The target was a DUF6894 domain-containing protein from Bradyrhizobium, possibly a single domain of it. Its modelled binding site spanned a helix, neighbouring strands and several loops, mixing hydrophobic side chains with polar and acidic ones.

Target sequence: MQRYYFPMIHNGRLQPDGEGEMFGSADLASQYGASVARDIGGDPDYDRVSETVVLVFDGEGAEIARHVVQGD

Starting antibody Fv: VH: EVQLVQSGPEVKKPGASIKVSCRASGYSFTSSKFTWVRQAPGQGLEWMGWIRGPYGLTNSAQKFQGRVTMTTDTSTSTAYMEVRSLRSDDTAVYYCARTLGPRIFNEYSMYWGQGTLVTVSS VL: DIVMTQSPLSLPVTLGQPASISCRSSRGLLDSGGYTFLNWFQQRPGQSPRRLIHNVSNRDSGVPDRFSGSGSRTDFTLKISRVEAEDVGVYYCMQSLQDTYTFGQGTKVEIK

Structure prediction before any mutation:
Amino acid sequence: MQRYYFPMIHNGRLQPDGEGEMFGSADLASQYGASVARDIGGDPDYDRVSETVVLVFDGEGAEIARHVVQGD
Amino acid sequence: EVQLVQSGPEVKKPGASIKVSCRASGYSFTSSKFTWVRQAPGQGLEWMGWIRGPYGLTNSAQKFQGRVTMTTDTSTSTAYMEVRSLRSDDTAVYYCARTLGPRIFNEYSMYWGQGTLVTVSS
Amino acid sequence: DIVMTQSPLSLPVTLGQPASISCRSSRGLLDSGGYTFLNWFQQRPGQSPRRLIHNVSNRDSGVPDRFSGSGSRTDFTLKISRVEAEDVGVYYCMQSLQDTYTFGQGTKVEIK
Repeated sequence: MQRYYFPMIHNGRLQPDGEGEMFGSADLASQYGASVARDIGGDPDYDRVSETVVLVFDGEGAEIARHVVQGD
Repeated sequence: EVQLVQSGPEVKKPGASIKVSCRASGYSFTSSKFTWVRQAPGQGLEWMGWIRGPYGLTNSAQKFQGRVTMTTDTSTSTAYMEVRSLRSDDTAVYYCARTLGPRIFNEYSMYWGQGTLVTVSS
Repeated sequence: DIVMTQSPLSLPVTLGQPASISCRSSRGLLDSGGYTFLNWFQQRPGQSPRRLIHNVSNRDSGVPDRFSGSGSRTDFTLKISRVEAEDVGVYYCMQSLQDTYTFGQGTKVEIK
């Protein structure tokens, strides 16, 4: 188990994740990041012209995945 | 459509415990944050705590720490909030609310359960 | 905890006229990412709360444009440009900046 972080780039601005979530593997953390990106894209309040990316970082600060938000 | 359905009203004696359920449909359960808020009769809203993520990360108001336990069950898409050692001033309507889990995403849609009346009386 | 203070606590209004509710926080609500964690909620009689506004001025989906929010740092305002009968209820400001959230005391809006 280690802590992973899920900052977001939204229209060019980095929004940090100071909280993070615990996962048993990088693959599970990446799947969670993909789930968050999918839920953002499906949210009725999501501005469809936005450019949003959900990033996944491990506890050592390495980027292990990124997931582009796609609007419905 | 996202819906939150809470368990029905309950009457409890002082010293007992209550576990309120909040069943969610719609959004991925693991990406959700569930927030618990209560409202005593004639009073304002009081934040109790939240739970999020697949491993149930929590935070709660200081007055409830040690008495309140929040949990989730991903297999049934249900969030739970338990208050132990009930007192008469715990009489309130208890609400659950759902947003996306990371704080920055709190601006996206927020959904509320219908509320659960818990009455504590001898 | 961050203290949220609303005024007035009771607001009788005339139908069709504007209404204004103030909220003050004990510290600033802007984070390093440029988001101000100030929210407004409406609770109609007998109903669950409903978020009206997030990030000071952003209306939630389905919220009529007669509701507007403004303010910065510690001083915030919710305005209703023309009060309608359905606007009766209690309005709360709420901060979500820290891991612990706090509501204001509530402002009861009623038609006089």

Structures and effects on binding were both evaluated in silico, not measured. Residues are numbered sequentially along each chain, and those of the antibody are marked VH or VL.

VH Ile104 to Thr, in CDR-H3, was probably a neutral change for predicted binding. It made a hydrophobic side chain smaller and more polar, but neither the starting design nor the mutant could be placed reliably on the target, so there were no contacts to compare. The starting design remained the current lead.

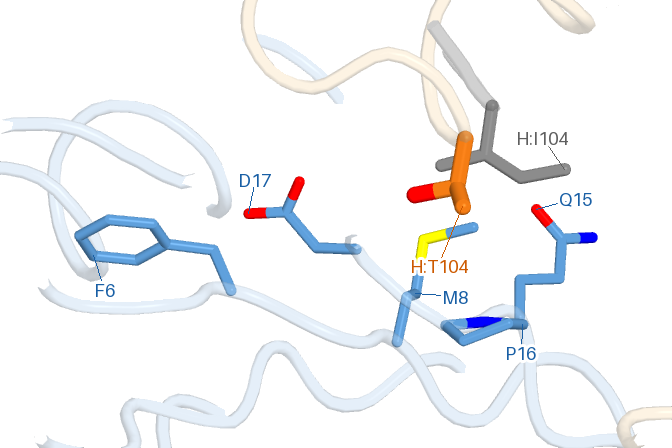
VH Ile104 to Thr, with the old side chain gray, the new one orange, and target Phe6, Met8, Gln15, Pro16 and Asp17 blue. In every panel, a dashed line is a polar contact in that particular model; the text follows the consensus of the predictions, so the two can differ.

The mutant combining VH Tyr27 to Glu in CDR-H1 with VH Pro102 to Asp and Phe105 to Ser in CDR-H3 had lower predicted affinity than the current lead and was dropped. Its placement was also uncertain. Losing aromatic rings or adding negative charge against an acidic target may have hurt, but no single mutation could be blamed.

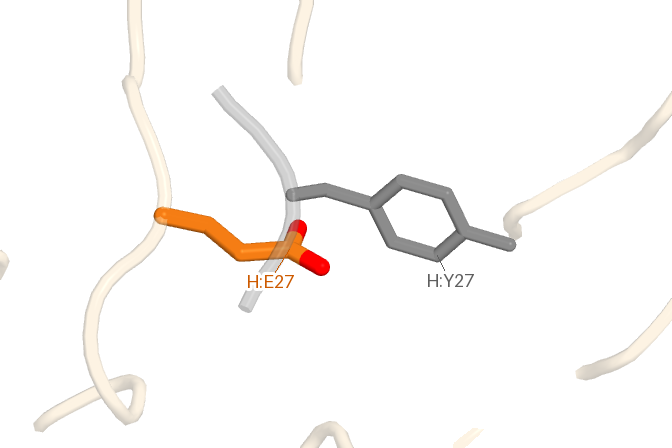
VH Tyr27 to Glu, with the old binder laid onto the new pose and no target residue near enough to draw.

The VH Phe105 to Tyr substitution enhanced predicted affinity and gave a new lead. The antibody now settled into a defined pose, with this CDR-H3 tyrosine against Gln15 on a target strand. The added hydroxyl may have suited a partly polar surface while preserving the ring, although no hydrogen bond from it was evident in this model.

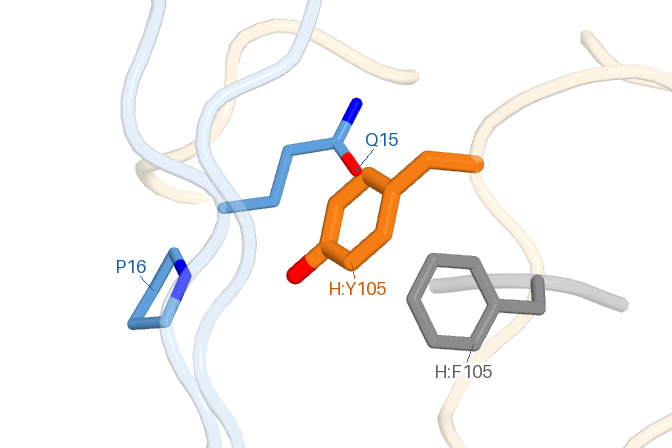
VH Phe105 to Tyr near target Gln15 and Pro16, with the old binder laid onto the new pose.

With VH Gly53 to Asn in CDR-H2, plus VH Pro102 to Asp and Ser109 to Lys in CDR-H3, predicted binding was on par with the current lead. VH Asn53 only grazed target Tyr32, much as glycine had. VH Asp102 gave up the proline's packing on target Met8 and Val36, and VH Lys109 lost the serine's hydrogen bonds to target Asp43 and Asp45. The antibody adopted a different pose, which may have offset these losses. None of the mutations was kept.

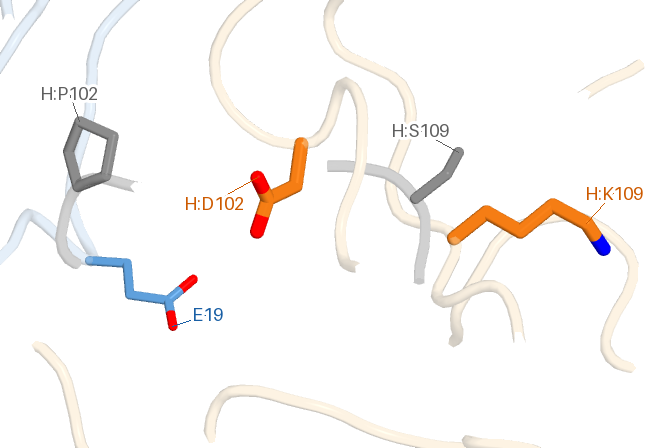
VH Ser109 to Lys and Pro102 to Asp with target Glu19, the old binder superimposed on the new pose.

VH Pro102 to Arg alone was expected to leave the antibody about equally potent at binding, and was not adopted. Where proline had touched target Met8 and Val36, arginine formed salt bridges with Asp17 and Glu21 and lay against Tyr32 and Val36. However, VH Arg52 lost its packing on target Glu19 and its hydrogen bond to the Gly20 backbone, so gains and losses plausibly cancelled.

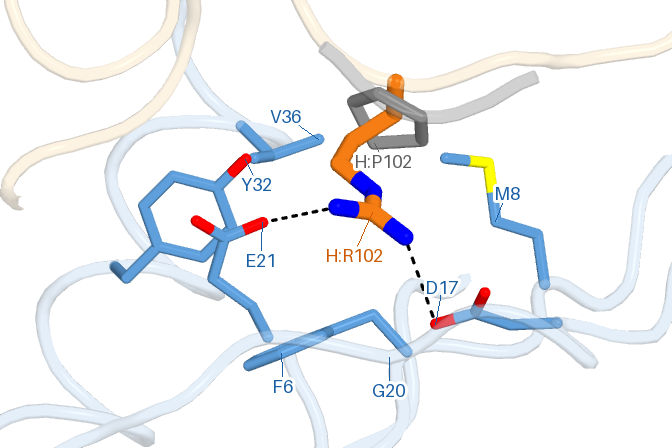
VH Pro102 to Arg among target Met8, Asp17, Glu21, Tyr32 and Val36.

When it came to VL Gly33 to Leu, in CDR-L1, modelled binding stayed about where it was. Glycine had skimmed target Arg13 and Pro16, whereas leucine rested on Pro16, and VH Ile104 gained packing on target Pro16 and Asp17. The extra contact brought no evident benefit, and glycine stayed.

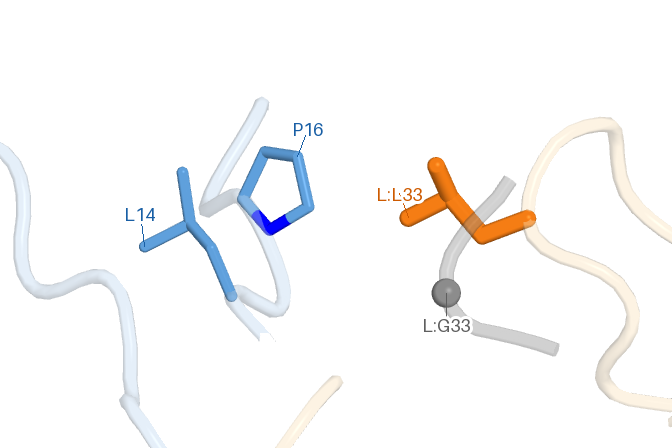
VL Gly33 to Leu beside target Leu14 and Pro16.

VH Tyr105 to Leu probably made a worse binder, according to the model. The tyrosine had leaned on target Gln15, and with leucine the antibody no longer had a dependable pose. Since phenylalanine had not given one either, hydrophobicity alone seemed insufficient here. Tyrosine was retained.

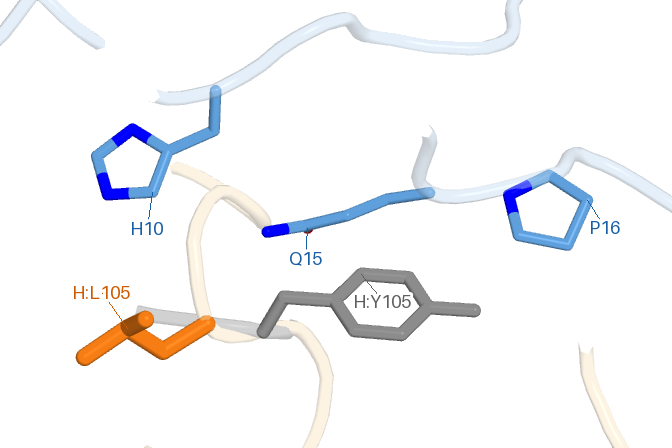
VH Tyr105 to Leu near target His10, Gln15 and Pro16.

Pairing VH Tyr55 to Met, in CDR-H2, with VL Gly33 to Leu gave seemingly the same computed affinity as the current lead. Methionine preserved the tyrosine's contacts with target Met1 and Met22 but lost Phe23, while the leucine again met target Pro16. This exchange of nonpolar contacts was not carried forward.

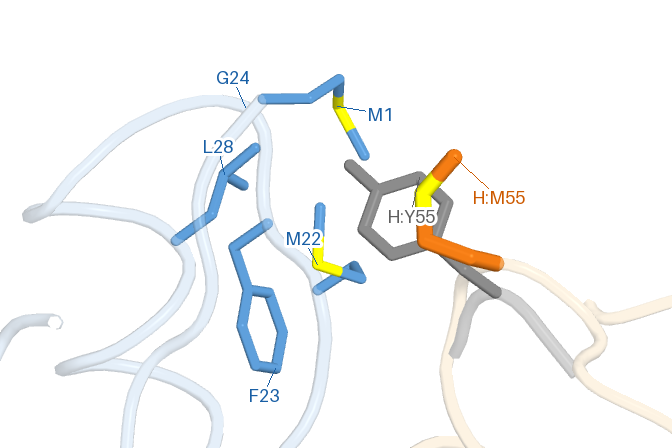
VH Tyr55 to Met near target Met1, Met22 and Phe23.

The VL Ser61 to Thr substitution, in CDR-L2, was neutral for predicted affinity. Threonine kept the hydrogen bond to Asp45 in a target loop, adding packing and a backbone hydrogen bond there. VH Ile104 also gained contact with target Pro7, Pro16 and Asp17. Either small hydroxyl side chain apparently served the aspartate, and serine remained.

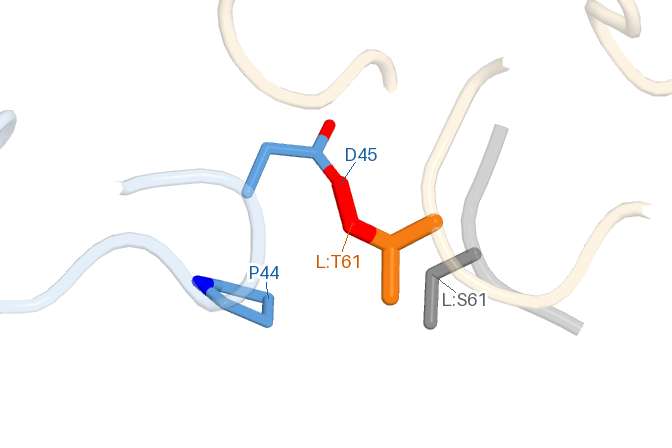
VL Ser61 to Thr beside target Pro44 and Asp45.

VL Gly33 to Gln gave a binder predicted to be looser than the current lead, and was discarded. Glycine had lightly touched target Arg13 and Pro16, but the mutant could not be positioned with confidence. Because leucine had been tolerated, size alone was an unlikely cause, and a polar amide may have been a poorer neighbour for the target proline.

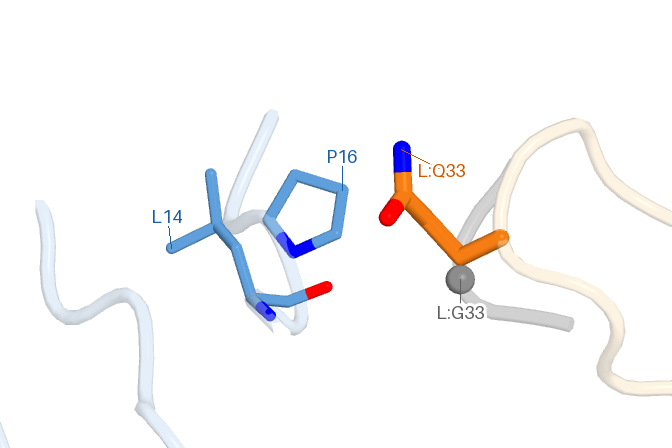
VL Gly33 to Gln near target Leu14 and Pro16, with the mutant laid onto the earlier pose.

VH Glu107 to Arg, in CDR-H3, was predicted to render the antibody far more potent at binding, and this mutant became the current lead. Glutamate had sat at the fringe of target Asp45, a like charge. Arginine instead lay against target Met8 and hydrogen-bonded to Gln15. Nearby, VH Arg103 gained a backbone hydrogen bond to target Glu19, and VH Ile104 packed against target Pro7 and Pro16. The charge reversal probably suited the acidic surface, although the new arginine itself formed no salt bridge.

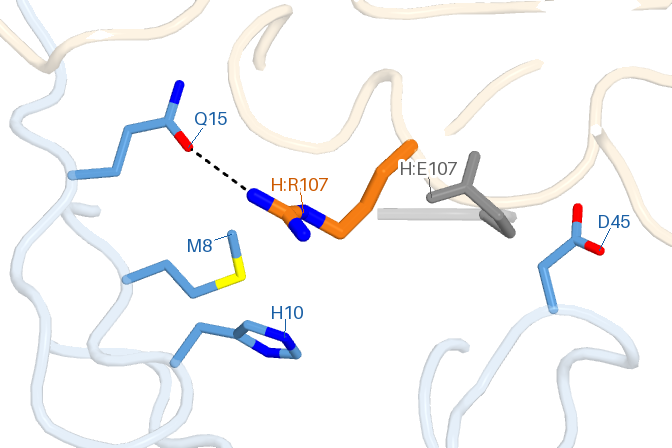
VH Glu107 to Arg among target Met8, His10, Gln15 and Asp45.

As for VH Tyr55 to Phe, VH Arg107 to Trp and VL Gly33 to Tyr together, modelled binding got worse. In an altered pose, VH Phe55 met target Gln31 instead of Met1, Met22 and Phe23, and VL Tyr33 met target Tyr5 and Gly18 where glycine had brushed Leu14 and Pro16. VH Trp107 covered target Met8 and Val36 but lacked the arginine's charge and its bond to Gln15. Any of these could have contributed, and all were rejected.

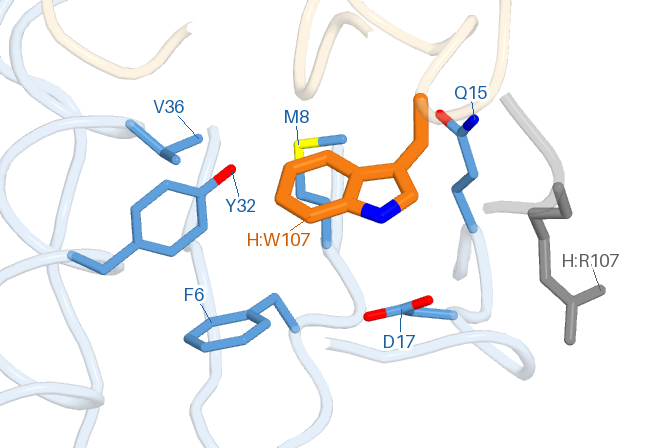
VH Arg107 to Trp near target Met8, Gln15 and Val36, with the old binder laid onto the new pose.

VH Ser28 to Thr and Ser31 to Thr, both in CDR-H1, combined with VH Pro102 to Arg, made what was predicted to be a better binder. All were carried forward. Both threonines hydrogen-bonded to target Asp39, as the serines had, and extended packing along the helix, VH Thr28 to Ser35 and VH Thr31 to Tyr32. VH Arg102 replaced the proline's contact on target Tyr32 with salt bridges to Asp17 and Glu21, packing that included Phe6, and a hydrogen bond to the Gly20 backbone. VH Arg52 again lost its hold on target Glu19 and Gly20. Since this arginine mutation had earlier been neutral alone, the gain may have depended on the threonines or on VH Arg107.

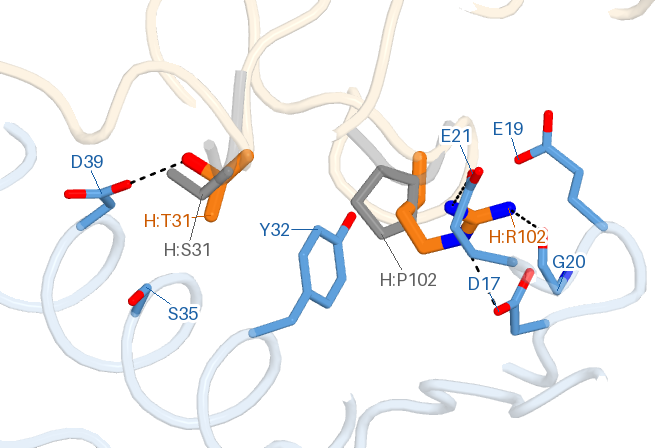
VH Pro102 to Arg and Ser31 to Thr with target Asp17, Gly20, Glu21, Tyr32, Ser35 and Asp39.

The mutant with VH Thr30 to Gly in CDR-H1, VL Tyr35 to Trp in CDR-L1 and VL Ser61 to Arg showed lower computed affinity and was set aside. None of the new residues held a steady contact. The first two positions had only grazed the target, but VL Ser61 had nestled against target Pro44 and Asp45, with a backbone hydrogen bond to the latter. VH Tyr55 also lost target Met1 and Met22. The cause was not isolated, but placing arginine near an aspartate did not ensure a salt bridge.

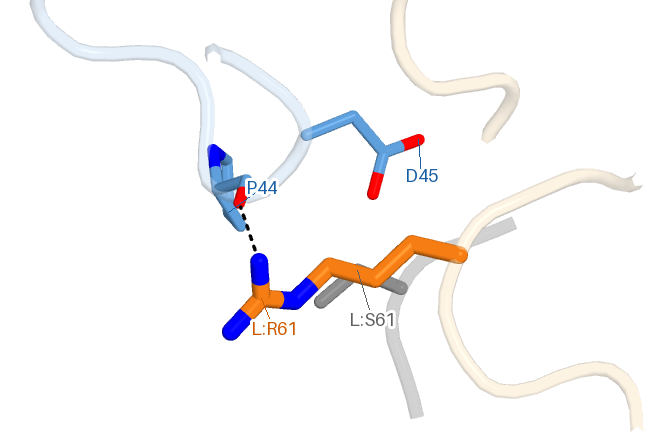
VL Ser61 to Arg near target Pro44 and Asp45.

The VH Ile104 to Val substitution greatly reduced predicted affinity, leaving the current lead unchanged. Isoleucine had fitted against target Pro7, Gln15, Pro16 and Asp17, whereas the shorter valine met Met8. VH Arg52 regained a salt bridge to target Glu19, but VH Arg103 lost its backbone bond to that residue, VH Arg102 its packing on target Gly20, and VH Tyr105 its bond to the target Phe6 backbone. In this background, a small trim apparently unsettled much of CDR-H3.

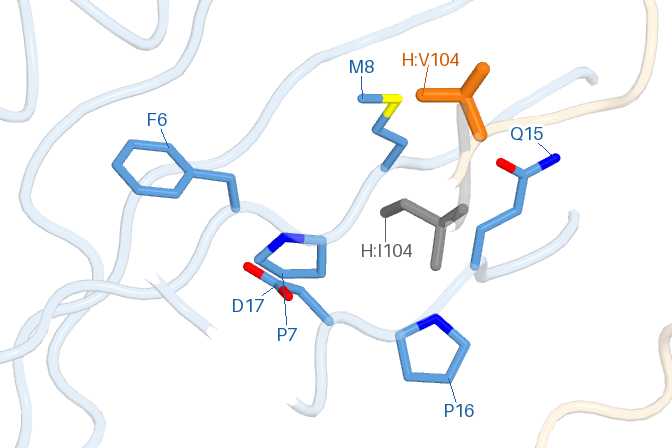
VH Ile104 to Val among target Pro7, Met8, Gln15, Pro16 and Asp17.

VH Gly53 to Leu together with VH Ile104 to Val gave a binder predicted to be tighter, which became the current lead. This time valine stayed on target Gln15 and Pro16. VH Leu53 only brushed target Tyr32, where glycine had made no lasting contact, but VH Pro54 and Arg102 now packed on that ring and VH Arg52 bridged to target Glu19. VH Pro54 left target Glu21, and VH Tyr55 left Met1. The contrast with valine alone pointed to the leucine, perhaps acting through the shape of CDR-H2, though it was never tested separately.

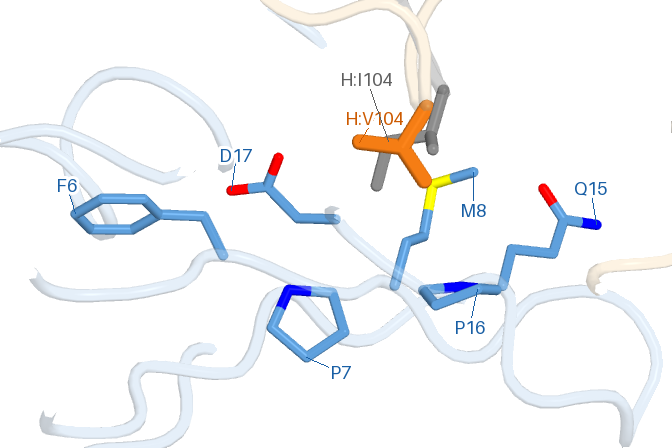
VH Ile104 to Val in the double mutant, with target Phe6, Pro7, Gln15 and Pro16.

With VL Ser32 to Trp and Gly34 to Trp in CDR-L1, plus VL Asp60 to Val in CDR-L2, predicted binding stayed about the same. The tryptophans turned glancing contacts into packing across target Arg13, Gln15 and Pro16, and valine removed a negative charge near target Asp45. Meanwhile, VH Arg103 and Arg107 lost packing on target Glu19 and His10, respectively, possibly offsetting the gains. The mutations were not kept.

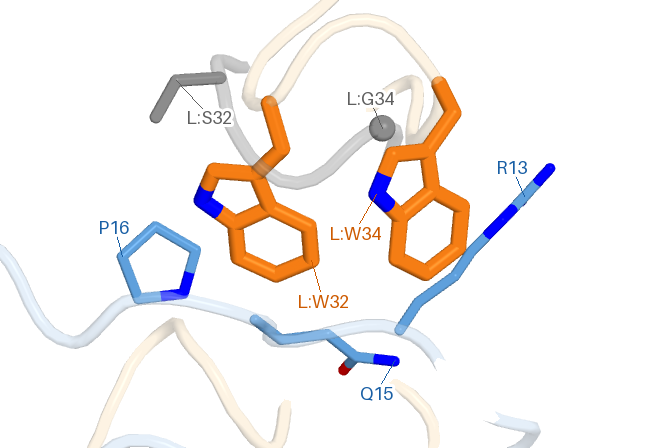
VL Gly34 to Trp and Ser32 to Trp beside target Arg13, Gln15 and Pro16.

The best design overall carried VH Ser28 to Thr, Ser31 to Thr, Gly53 to Leu, Pro102 to Arg, Ile104 to Val, Phe105 to Tyr and Glu107 to Arg, with VL unchanged. It had a confidently modelled interface and was predicted to bind far better than the start.

Final sequence: VH: EVQLVQSGPEVKKPGASIKVSCRASGYTFTTSKFTWVRQAPGQGLEWMGWIRLPYGLTNSAQKFQGRVTMTTDTSTSTAYMEVRSLRSDDTAVYYCARTLGRRVYNRYSMYWGQGTLVTVSS VL: DIVMTQSPLSLPVTLGQPASISCRSSRGLLDSGGYTFLNWFQQRPGQSPRRLIHNVSNRDSGVPDRFSGSGSRTDFTLKISRVEAEDVGVYYCMQSLQDTYTFGQGTKVEIK

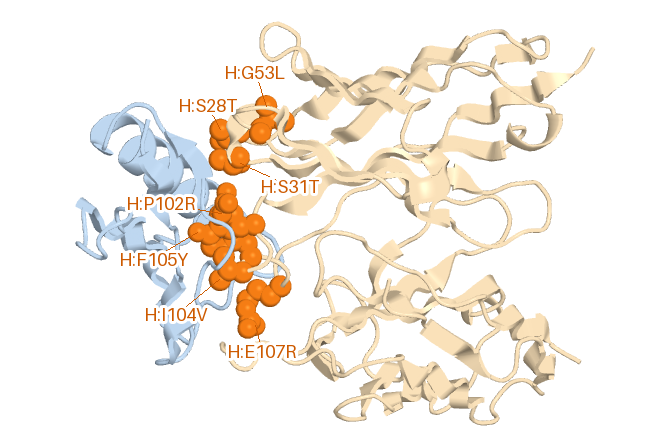
The final complex, with the target pale blue, the antibody pale orange, and side chains that differ from the start as orange spheres.

The predictions favored an interface carried by VH, especially CDR-H3. Tyrosine suited VH 105, finally bonding to the target Phe6 backbone and packing on Met8, Val36 and Ile40, and arginine was much preferred to glutamate at VH 107. VH Arg52, Arg102 and Arg103 paired with the target's acidic Asp17, Glu19 and Glu21. Small hydroxyl residues suited VH 28 and 31 beside target Asp39, and VH 109 and VL 61 beside the target loop bearing Asp43 and Asp45. A branched hydrophobic residue fitted VH 104, with valine favored only alongside VH Leu53.

The predictions argued against leucine or phenylalanine at VH 105, glutamine at VL 33 and, less certainly, tryptophan at VH 107 or arginine at VL 61. Extra bulk in CDR-L1 added contacts without improving predicted binding.